User: What is the target, and where does the binder sit?

Model: It is an Acidobacteriota bacterium protein containing a class I aminoacyl-tRNA synthetase anticodon-binding domain. The site is mostly helical, mixing hydrophobic and charged side chains. All structures and binding effects here are computed, not measured.

User: Here is the target: MFEKTVDLIRQRFFTLKDFSGQGRAYFSDDFDYDETAVKKNLHKEPRLREFLPALADRLEAVEPWTAEASEAALRAYAEEANVKAGLLINAARTMLTGQYVGPSMFEVFEVMGRDRSVNRLRSGVPWADTA

And the starting 92-residue minibinder: SEEELEKLFFKKQEKLNKEMEKAFDLFEDFLENGDPEEFEEFIEKALKKHKKLIKKLKKSGSEFKVILLLVKTYYQALKELEDLFEEIKASQ

The predicted pose of the binder on its target:
Amino acid sequence: MFEKTVDLIRQRFFTLKDFSGQGRAYFSDDFDYDETAVKKNLHKEPRLREFLPALADRLEAVEPWTAEASEAALRAYAEEANVKAGLLINAARTMLTGQYVGPSMFEVFEVMGRDRSVNRLRSGVPWADTA
Amino acid sequence: SEEELEKLFFKKQEKLNKEMEKAFDLFEDFLENGDPEEFEEFIEKALKKHKKLIKKLKKSGSEFKVILLLVKTYYQALKELEDLFEEIKASQ
């Protein structure tokens, strides 16, 4: 029992190291996309090409721009689109940070700001290699 | 500037990574030998320090919000490790 809990905490620490080593996305639009993240979180679900711009539209209207408000908007859109919120959360993480893992996505939205978040959700760069 | 904030971010993360590694080392020592004292002292000091820093960063300008997120994320990880430590102690 405790070993499984320790393993989960250790895995979260490895996630923190990735956040720390890959923090470029928080300070610049010039950042790299992890190939595994793109494949697993984006390319496995082609409908995300439609879902993510639609999510961006809902997020653009959010006031105030807070982690709580962005979470409510994302979850409402997930229900509207009849998809799991986790699909959108993981896709957004990769679109905004290029990464497979990271801190709470709704806190990421808050610190990156509305405009940067919305623009990245609409980016074609992670889709450029799909035919 | 964002460049200065990025440098501060990476400098802080290096310190936080070393701290987390130490916390796990001490936790593993506790699991091996059953002595809680070294981990308990370390984790109490670390959590108090970060709670204070979080309060200071919340009062700072919005330009520090990414560094605040970094510190909050590490604080949460340390807190979860402390919670597990207390659970193990109570089961013994």
């Amino acid at each position: 029992m405790f070993e499984k809990t320790v393993d989960l905490i250790r895995q979260r620490f490895f996630t923190l190291k990735d956040f720390s080593g890959q923090g470029r996305a928080y300070f610049s639009d010039d950042f790299d996309y992890d190939e595994t993240a793109v494949k697993k979180n984006l390319h496995k679900e082609p409908r995300l090409r439609e879902f993510l711009p639609a999510l961006a539209d809902r997020l653009e209207a959010v006031e105030p721009w807070t982690a709580e408000a962005s979470e409510a908007a994302l979850r409402a859109y997930a229900e509207e689109a009849n998809v799991k919120a986790g699909l959108l959360i993981n896709a957004a993480r990769t679109m905004l940070t290029g990464q497979y893992v990271g801190p709470s996505m709704f806190e990421v939205f808050e610190v990156m700001g509305r405009d940067r978040s919305v623009n990245r959700l609409r980016s074609g760069v992670p889709w450029a290699d799909t035919a | 500037s964002e460049e200065e904030l990025e440098k501060l971010f990476f400098k802080k993360q290096e310190k936080l990574n070393k701290e987390m590694e130490k916390a796990f080392d001490l936790f593993e020592d506790f699991l091996e030998n059953g002595d809680p004292e070294e981990f308990e002292e370390f984790i109490e000091k670390a959590l108090k320090k970060h709670k204070k820093l979080i309060k200071k960063l919340k009062k700072s300008g919005s330009e520090f919000k990414v560094i605040l997120l970094l510190v909050k994320t590490y604080y949460q990880a340390l807190k979860e490790l402390e919670d597990l430590f207390e659970e193990i102690k109570a089961s013994q």

Are the binder replacements E2N, D29K and L84A good or bad for binding?

Model: Good, by prediction, so this becomes the reference, the best design so far, on which the next step builds. In helix 3, L84 lies against target F2, T5, V6 and I9, whereas alanine only grazes I9, and binder A77 now meets target F13. N2 gives up a salt bridge to target R116, and position 29 makes no lasting contact. These mostly lost contacts do not readily explain the gain.

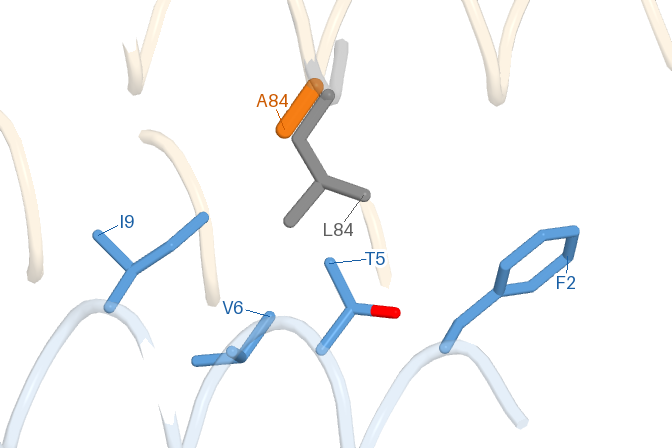
L84A beside target F2, T5, V6 and I9, with the old side chain gray, the new one orange and target residues blue. In every panel, a dashed line is a polar contact in that particular model; only those that persist from model to model count as bonds in the text.

User: Is a variant with F9L, Q13A, Y74S and E80P predicted to gain or lose affinity?

Model: It is predicted to lose it, so the reference stays. F9 covers target F19, G23 and F27, but leucine reaches only F27. A13 loses a hydrogen bond to the target backbone, while S74 rests on target L16. P80 forfeits the salt bridge to target R12, and proline may also distort helix 3.

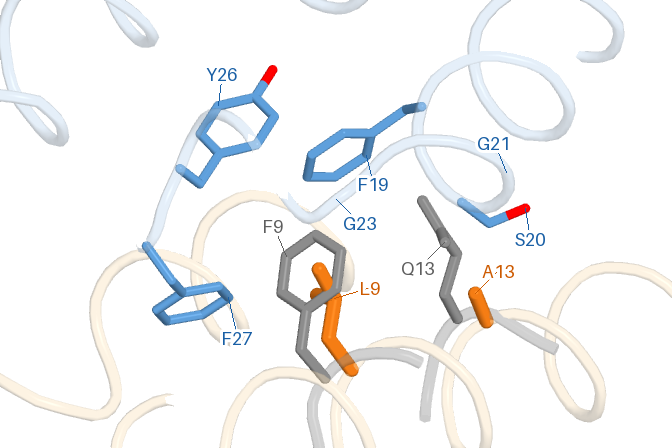
F9L and Q13A with target F19, S20, G23 and F27.

User: Do N17L, F27I and L69N leave less modelled affinity than the reference has?

Model: Yes, far less is predicted, and no reliable bound arrangement emerges. In the reference, binder N17 touches target K17, binder F27 touches target V6, and L69 sits among target P103, E107, V108 and V111. Polar asparagine plausibly suits that largely hydrophobic patch poorly.

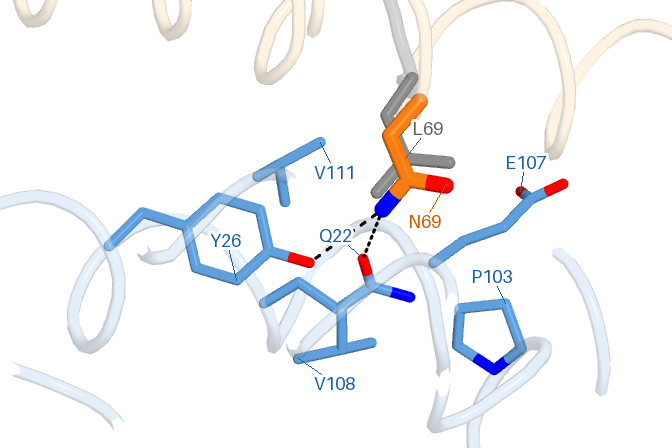
L69N with target P103, E107, V108 and V111.

User: Good or bad for binding: E6I, E21Q and A77V?

Model: Bad, as modelled, and the binder's placement becomes uncertain. The two glutamates form salt bridges with target R24 and K17, which neutral side chains cannot keep. Valine adds a branched, less helix-friendly side chain where A77 meets target F13. Any of these could contribute.

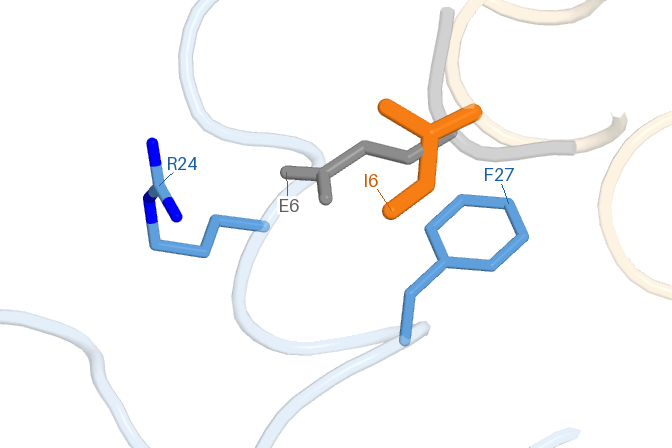
E6I with target R24 and F27.

User: Assess whether the E6R, V66M and K72L variant is expected to gain or lose affinity.

Model: It is expected to lose a great deal, with no dependable complex predicted. R6 brings positive charge to a position paired with target R24, and L72 cannot keep the salt bridge to target E107. Methionine may be too long for the space V66 fills among target Y26, F27 and V111.

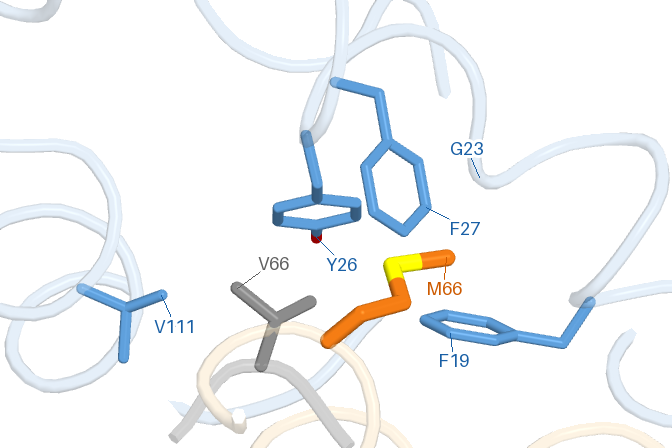
V66M with target Y26, F27 and V111.

User: Does the F9Y, L69E, I88T and S91K variant retain less predicted affinity?

Model: Yes, much less is expected, and it finds no convincing position. L69E puts a charge into a hydrophobic contact beside target E107, which may repel it. F9Y adds a hydroxyl near target F19 and F27, while the other two replacements bring polarity or charge toward target F2.

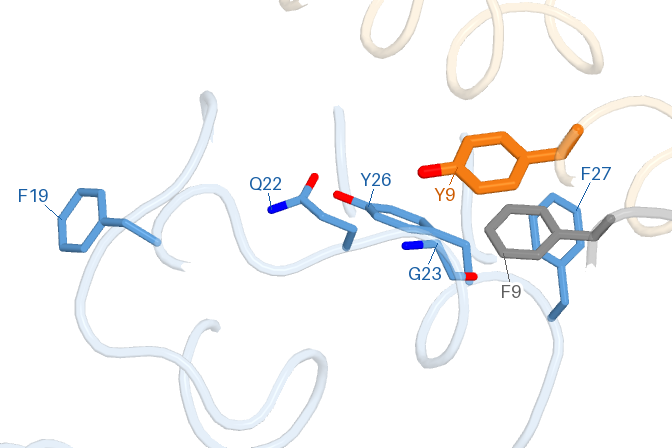
F9Y with target F19, G23 and F27.

User: Are Q13A, E19L, L31A and A46V good or bad for binding?

Model: Good, the prediction says, and all four carry forward. A13 drops the hydrogen bond to the backbone of target F19, while binder F9 gains contact with target S20. A31 keeps target F2 but leaves V6. Binder L19 and V46 have no stable target contact, so any contribution from them is presumably through the binder's own fold.

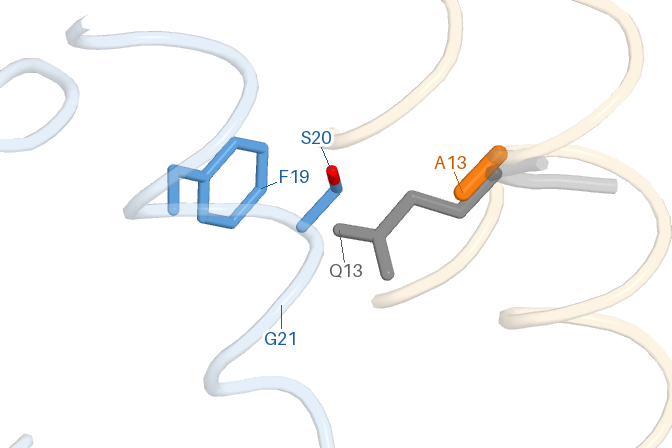
Q13A with target F19, S20 and G21.

User: Is affinity expected to rise or fall with F27L, F30Q and L70R?

Model: It is expected to fall steeply, with no trustworthy placement. L70 lies against target F19, where arginine would probably bury a charge. Binder F27 covers target F2 and V6, while F30 makes no lasting target contact and may support the fold.

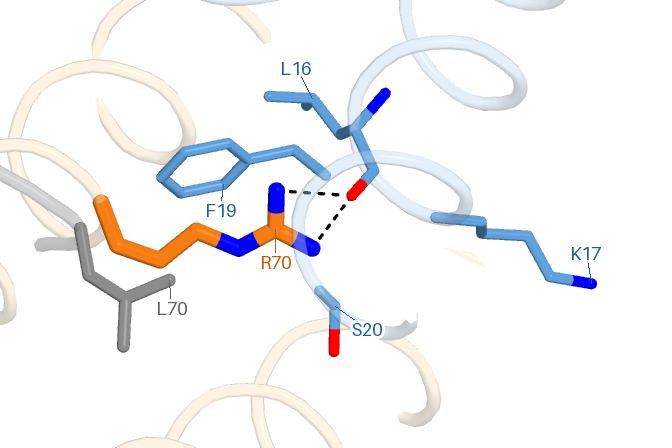
L70R with target L16, F19 and S20.

User: Do L5A, F9L, A84M and I88V leave less predicted affinity than the reference has?

Model: Yes, far less by computation, and the bound arrangement is unresolved. L5 and F9 both press on target F27, so shrinking them together probably uncovers that ring. Position 84 grows near target T5 and I9, and position 88 shrinks beside target F2, so the cause is not isolated.

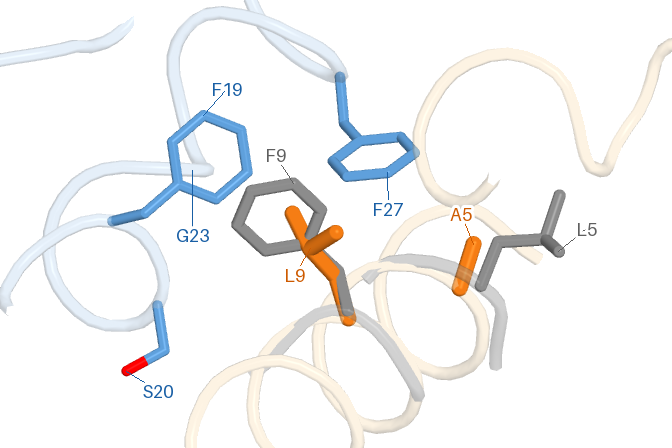
F9L and L5A with target F19, S20, G23 and F27.

User: Good or bad for binding: F9M, F24V and V66I?

Model: Very bad, as modelled. M9 keeps target F19 and F27 but loses S20 and G23, suggesting that phenylalanine covers this surface better than a flexible chain. V24 keeps target I9 and R10 but loses V6 and F13. I66 touches the same residues as valine.

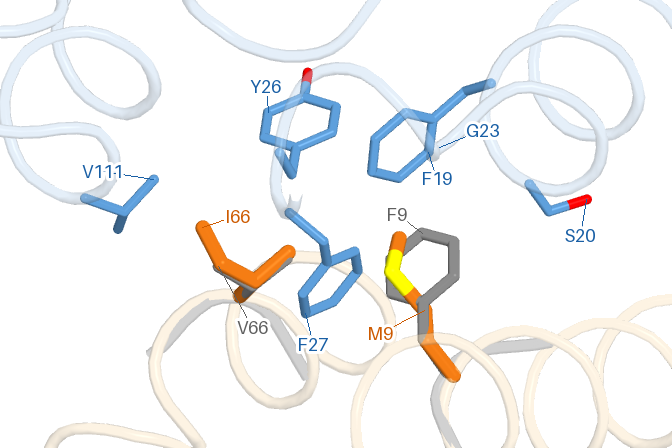
F9M and V66I with target F19, G23, Y26, F27 and V111.

User: Is the E6Y, F9M, F10M and Y74R variant expected to gain or lose affinity?

Model: A loss is predicted. Y74 hydrogen-bonds to target S20 and the backbone of L16, whereas arginine just rests against target F19. M9 keeps only target F27, and M10 shifts from target G21 and G23 to S20. Y6 spreads over target G23, R24 and F27 without the salt bridge.

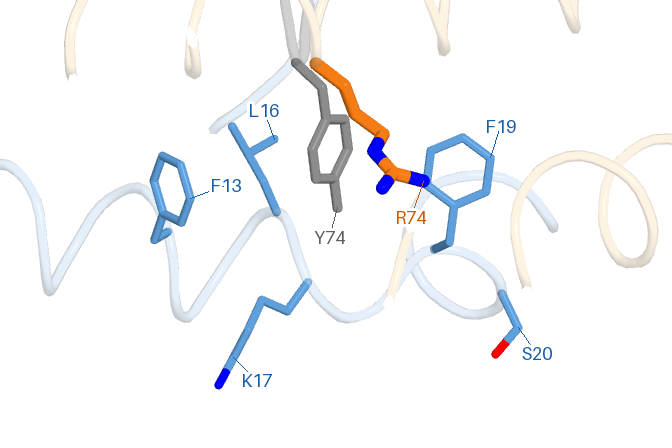
Y74R with target F13, L16, F19 and S20.

User: Do F24A, E28Y, F30Y and K72M leave less modelled affinity than the reference has?

Model: No, about the same is predicted, and the reference stays. A24 gives up target V6, I9, R10 and F13, and the salt bridges from positions 28 and 72 to target R10 and E107 disappear. Y30 now meets target F2, which Y28 brushes. That may compensate, or the lost contacts may matter less than they appear to.

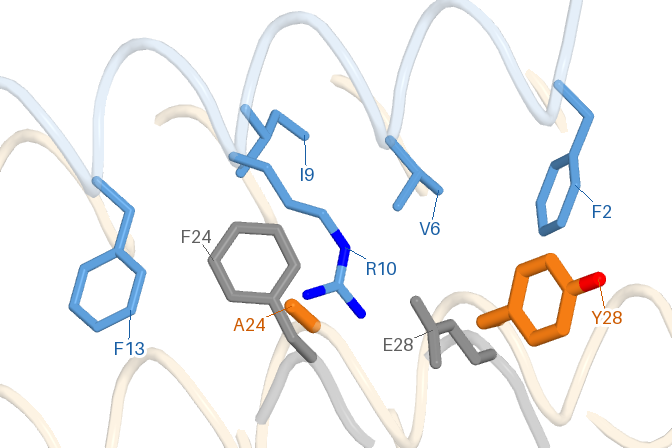
F24A and E28Y with target F2, V6, I9, R10 and F13.

User: Are K15E, T73N and A77L good or bad for binding?

Model: Good, as modelled, giving a new reference. A77 only skims target I9 and L16, while leucine reaches R12, F13 and L16, plausibly filling spare space. N73 keeps target L16 but loses F19, and position 15 stays off the interface.

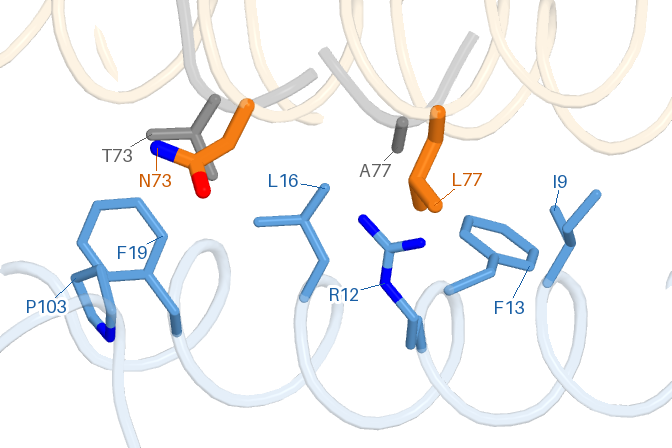
A77L and T73N with target R12, F13, L16 and F19.

User: Assess whether the K56E, Y74F and I88E variant is predicted to gain or lose affinity.

Model: It is predicted to lose it. Without its hydroxyl, residue 74 loses the hydrogen bond to target S20, leaves F13 and scarcely reaches L16, so the hydroxyl may help seat the ring. E88 still touches target F2, but sets a charge beside it. Position 56 makes no lasting contact.

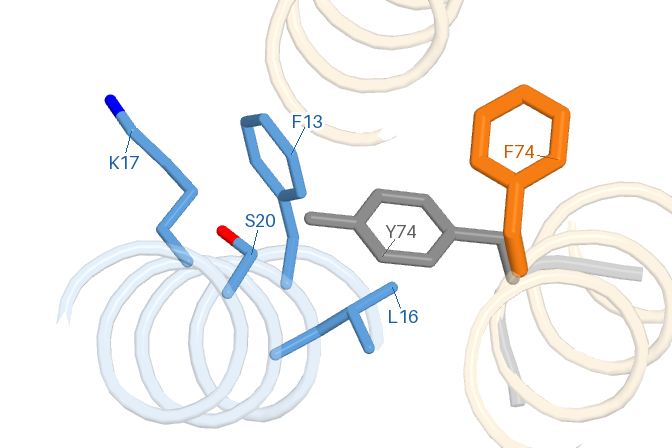
Y74F with target F13, L16, K17 and S20.

User: Does A13G alone retain less computed affinity than the reference?

Model: No, it is predicted to hold more, and it is kept. Glycine touches target S20 less than alanine does, but binder N17 gains a hydrogen bond to that serine and contact with target F13. Y74 regains its bond to the backbone of target L16. Removing the methyl may let these neighbors settle better, despite glycine's usual cost in a helix.

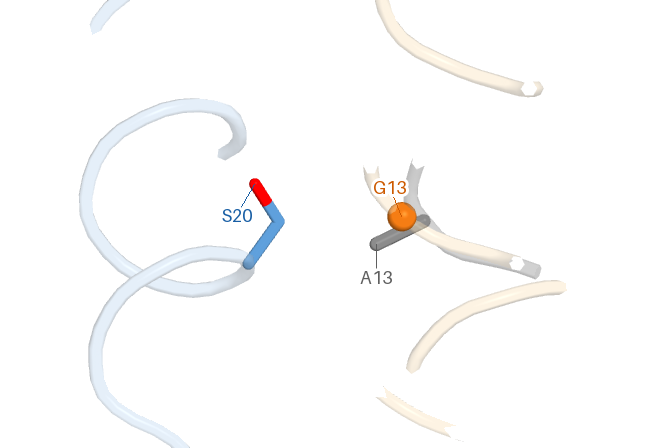
A13G with target S20.

User: Good or bad for binding: E6L, F10E, E21D and F27V?

Model: Good, by prediction, and this becomes the reference. L6 trades the salt bridge with target R24 for packing across G23, R24 and F27, which may suit this fairly nonpolar surface. E10 leaves the interface, D21 keeps target F13 but loses the bridge to K17, and V27 shifts from target V6 to F2. No single replacement can take the credit.

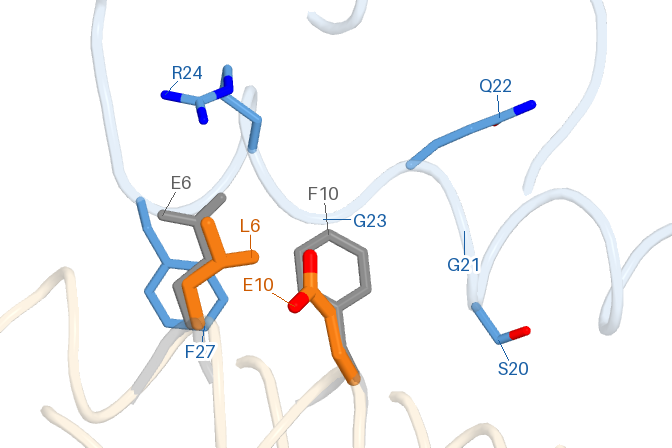
E6L and F10E with target S20, G23, R24 and F27.

User: Is affinity expected to rise or fall with L5I, L6E, I67T and Y74T?

Model: It is expected to fall, even though E6 restores the salt bridge to target R24. E6 loses target G23, and T74 loses both target F13 and the backbone hydrogen bond to L16. I5 still meets target F27, while T67 gives up a faint contact with it.

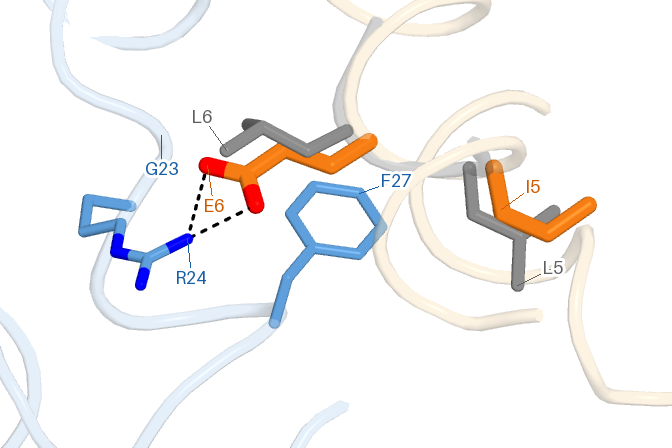
L6E and L5I with target G23, R24 and F27.

User: Which design is best overall?

Model: The one from the E6L, F10E, E21D and F27V step, predicted to bind far better than the start, with a confidently modelled interface: SNEELLKLFEKKGEELNKLMDKAFDLVEKFAENGDPEEFEEFIEKVLKKHKKLIKKLKKSGSEFKVILLLVKNYYQLLKELEDAFEEIKASQ

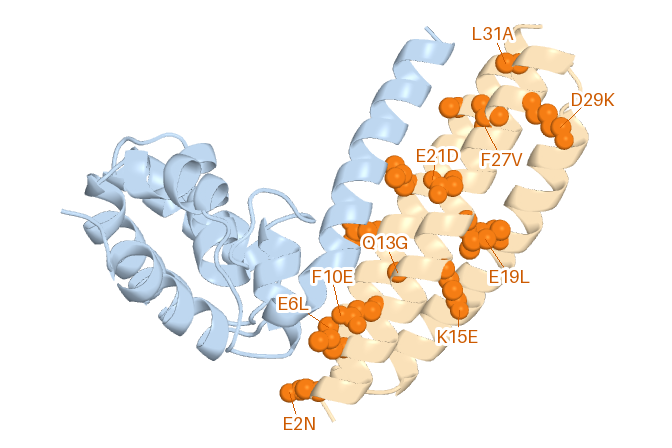
The final complex, with the target pale blue, the binder pale orange and side chains that differ from the start as orange spheres.

User: What does this target want from a binder?

Model: The predictions favor hydrophobic cover over target F19, G23, Y26, F27 and V111, supplied by binder F9, V66 and leucines 5, 6, 69 and 70. Around target F13 and L16, they favor leucine at 77 and tyrosine at 74, which offers both a ring and a hydrogen bond. Beside target S20, they favor glycine at 13, with N17 providing the polar contact.

Binder F24 and the salt bridges to target R10, K17, R24 and E107 look more negotiable. The predictions argue against polar or charged side chains at 69, arginine at 70, and replacing F9 or Y74, though each of those warnings comes from steps with several replacements.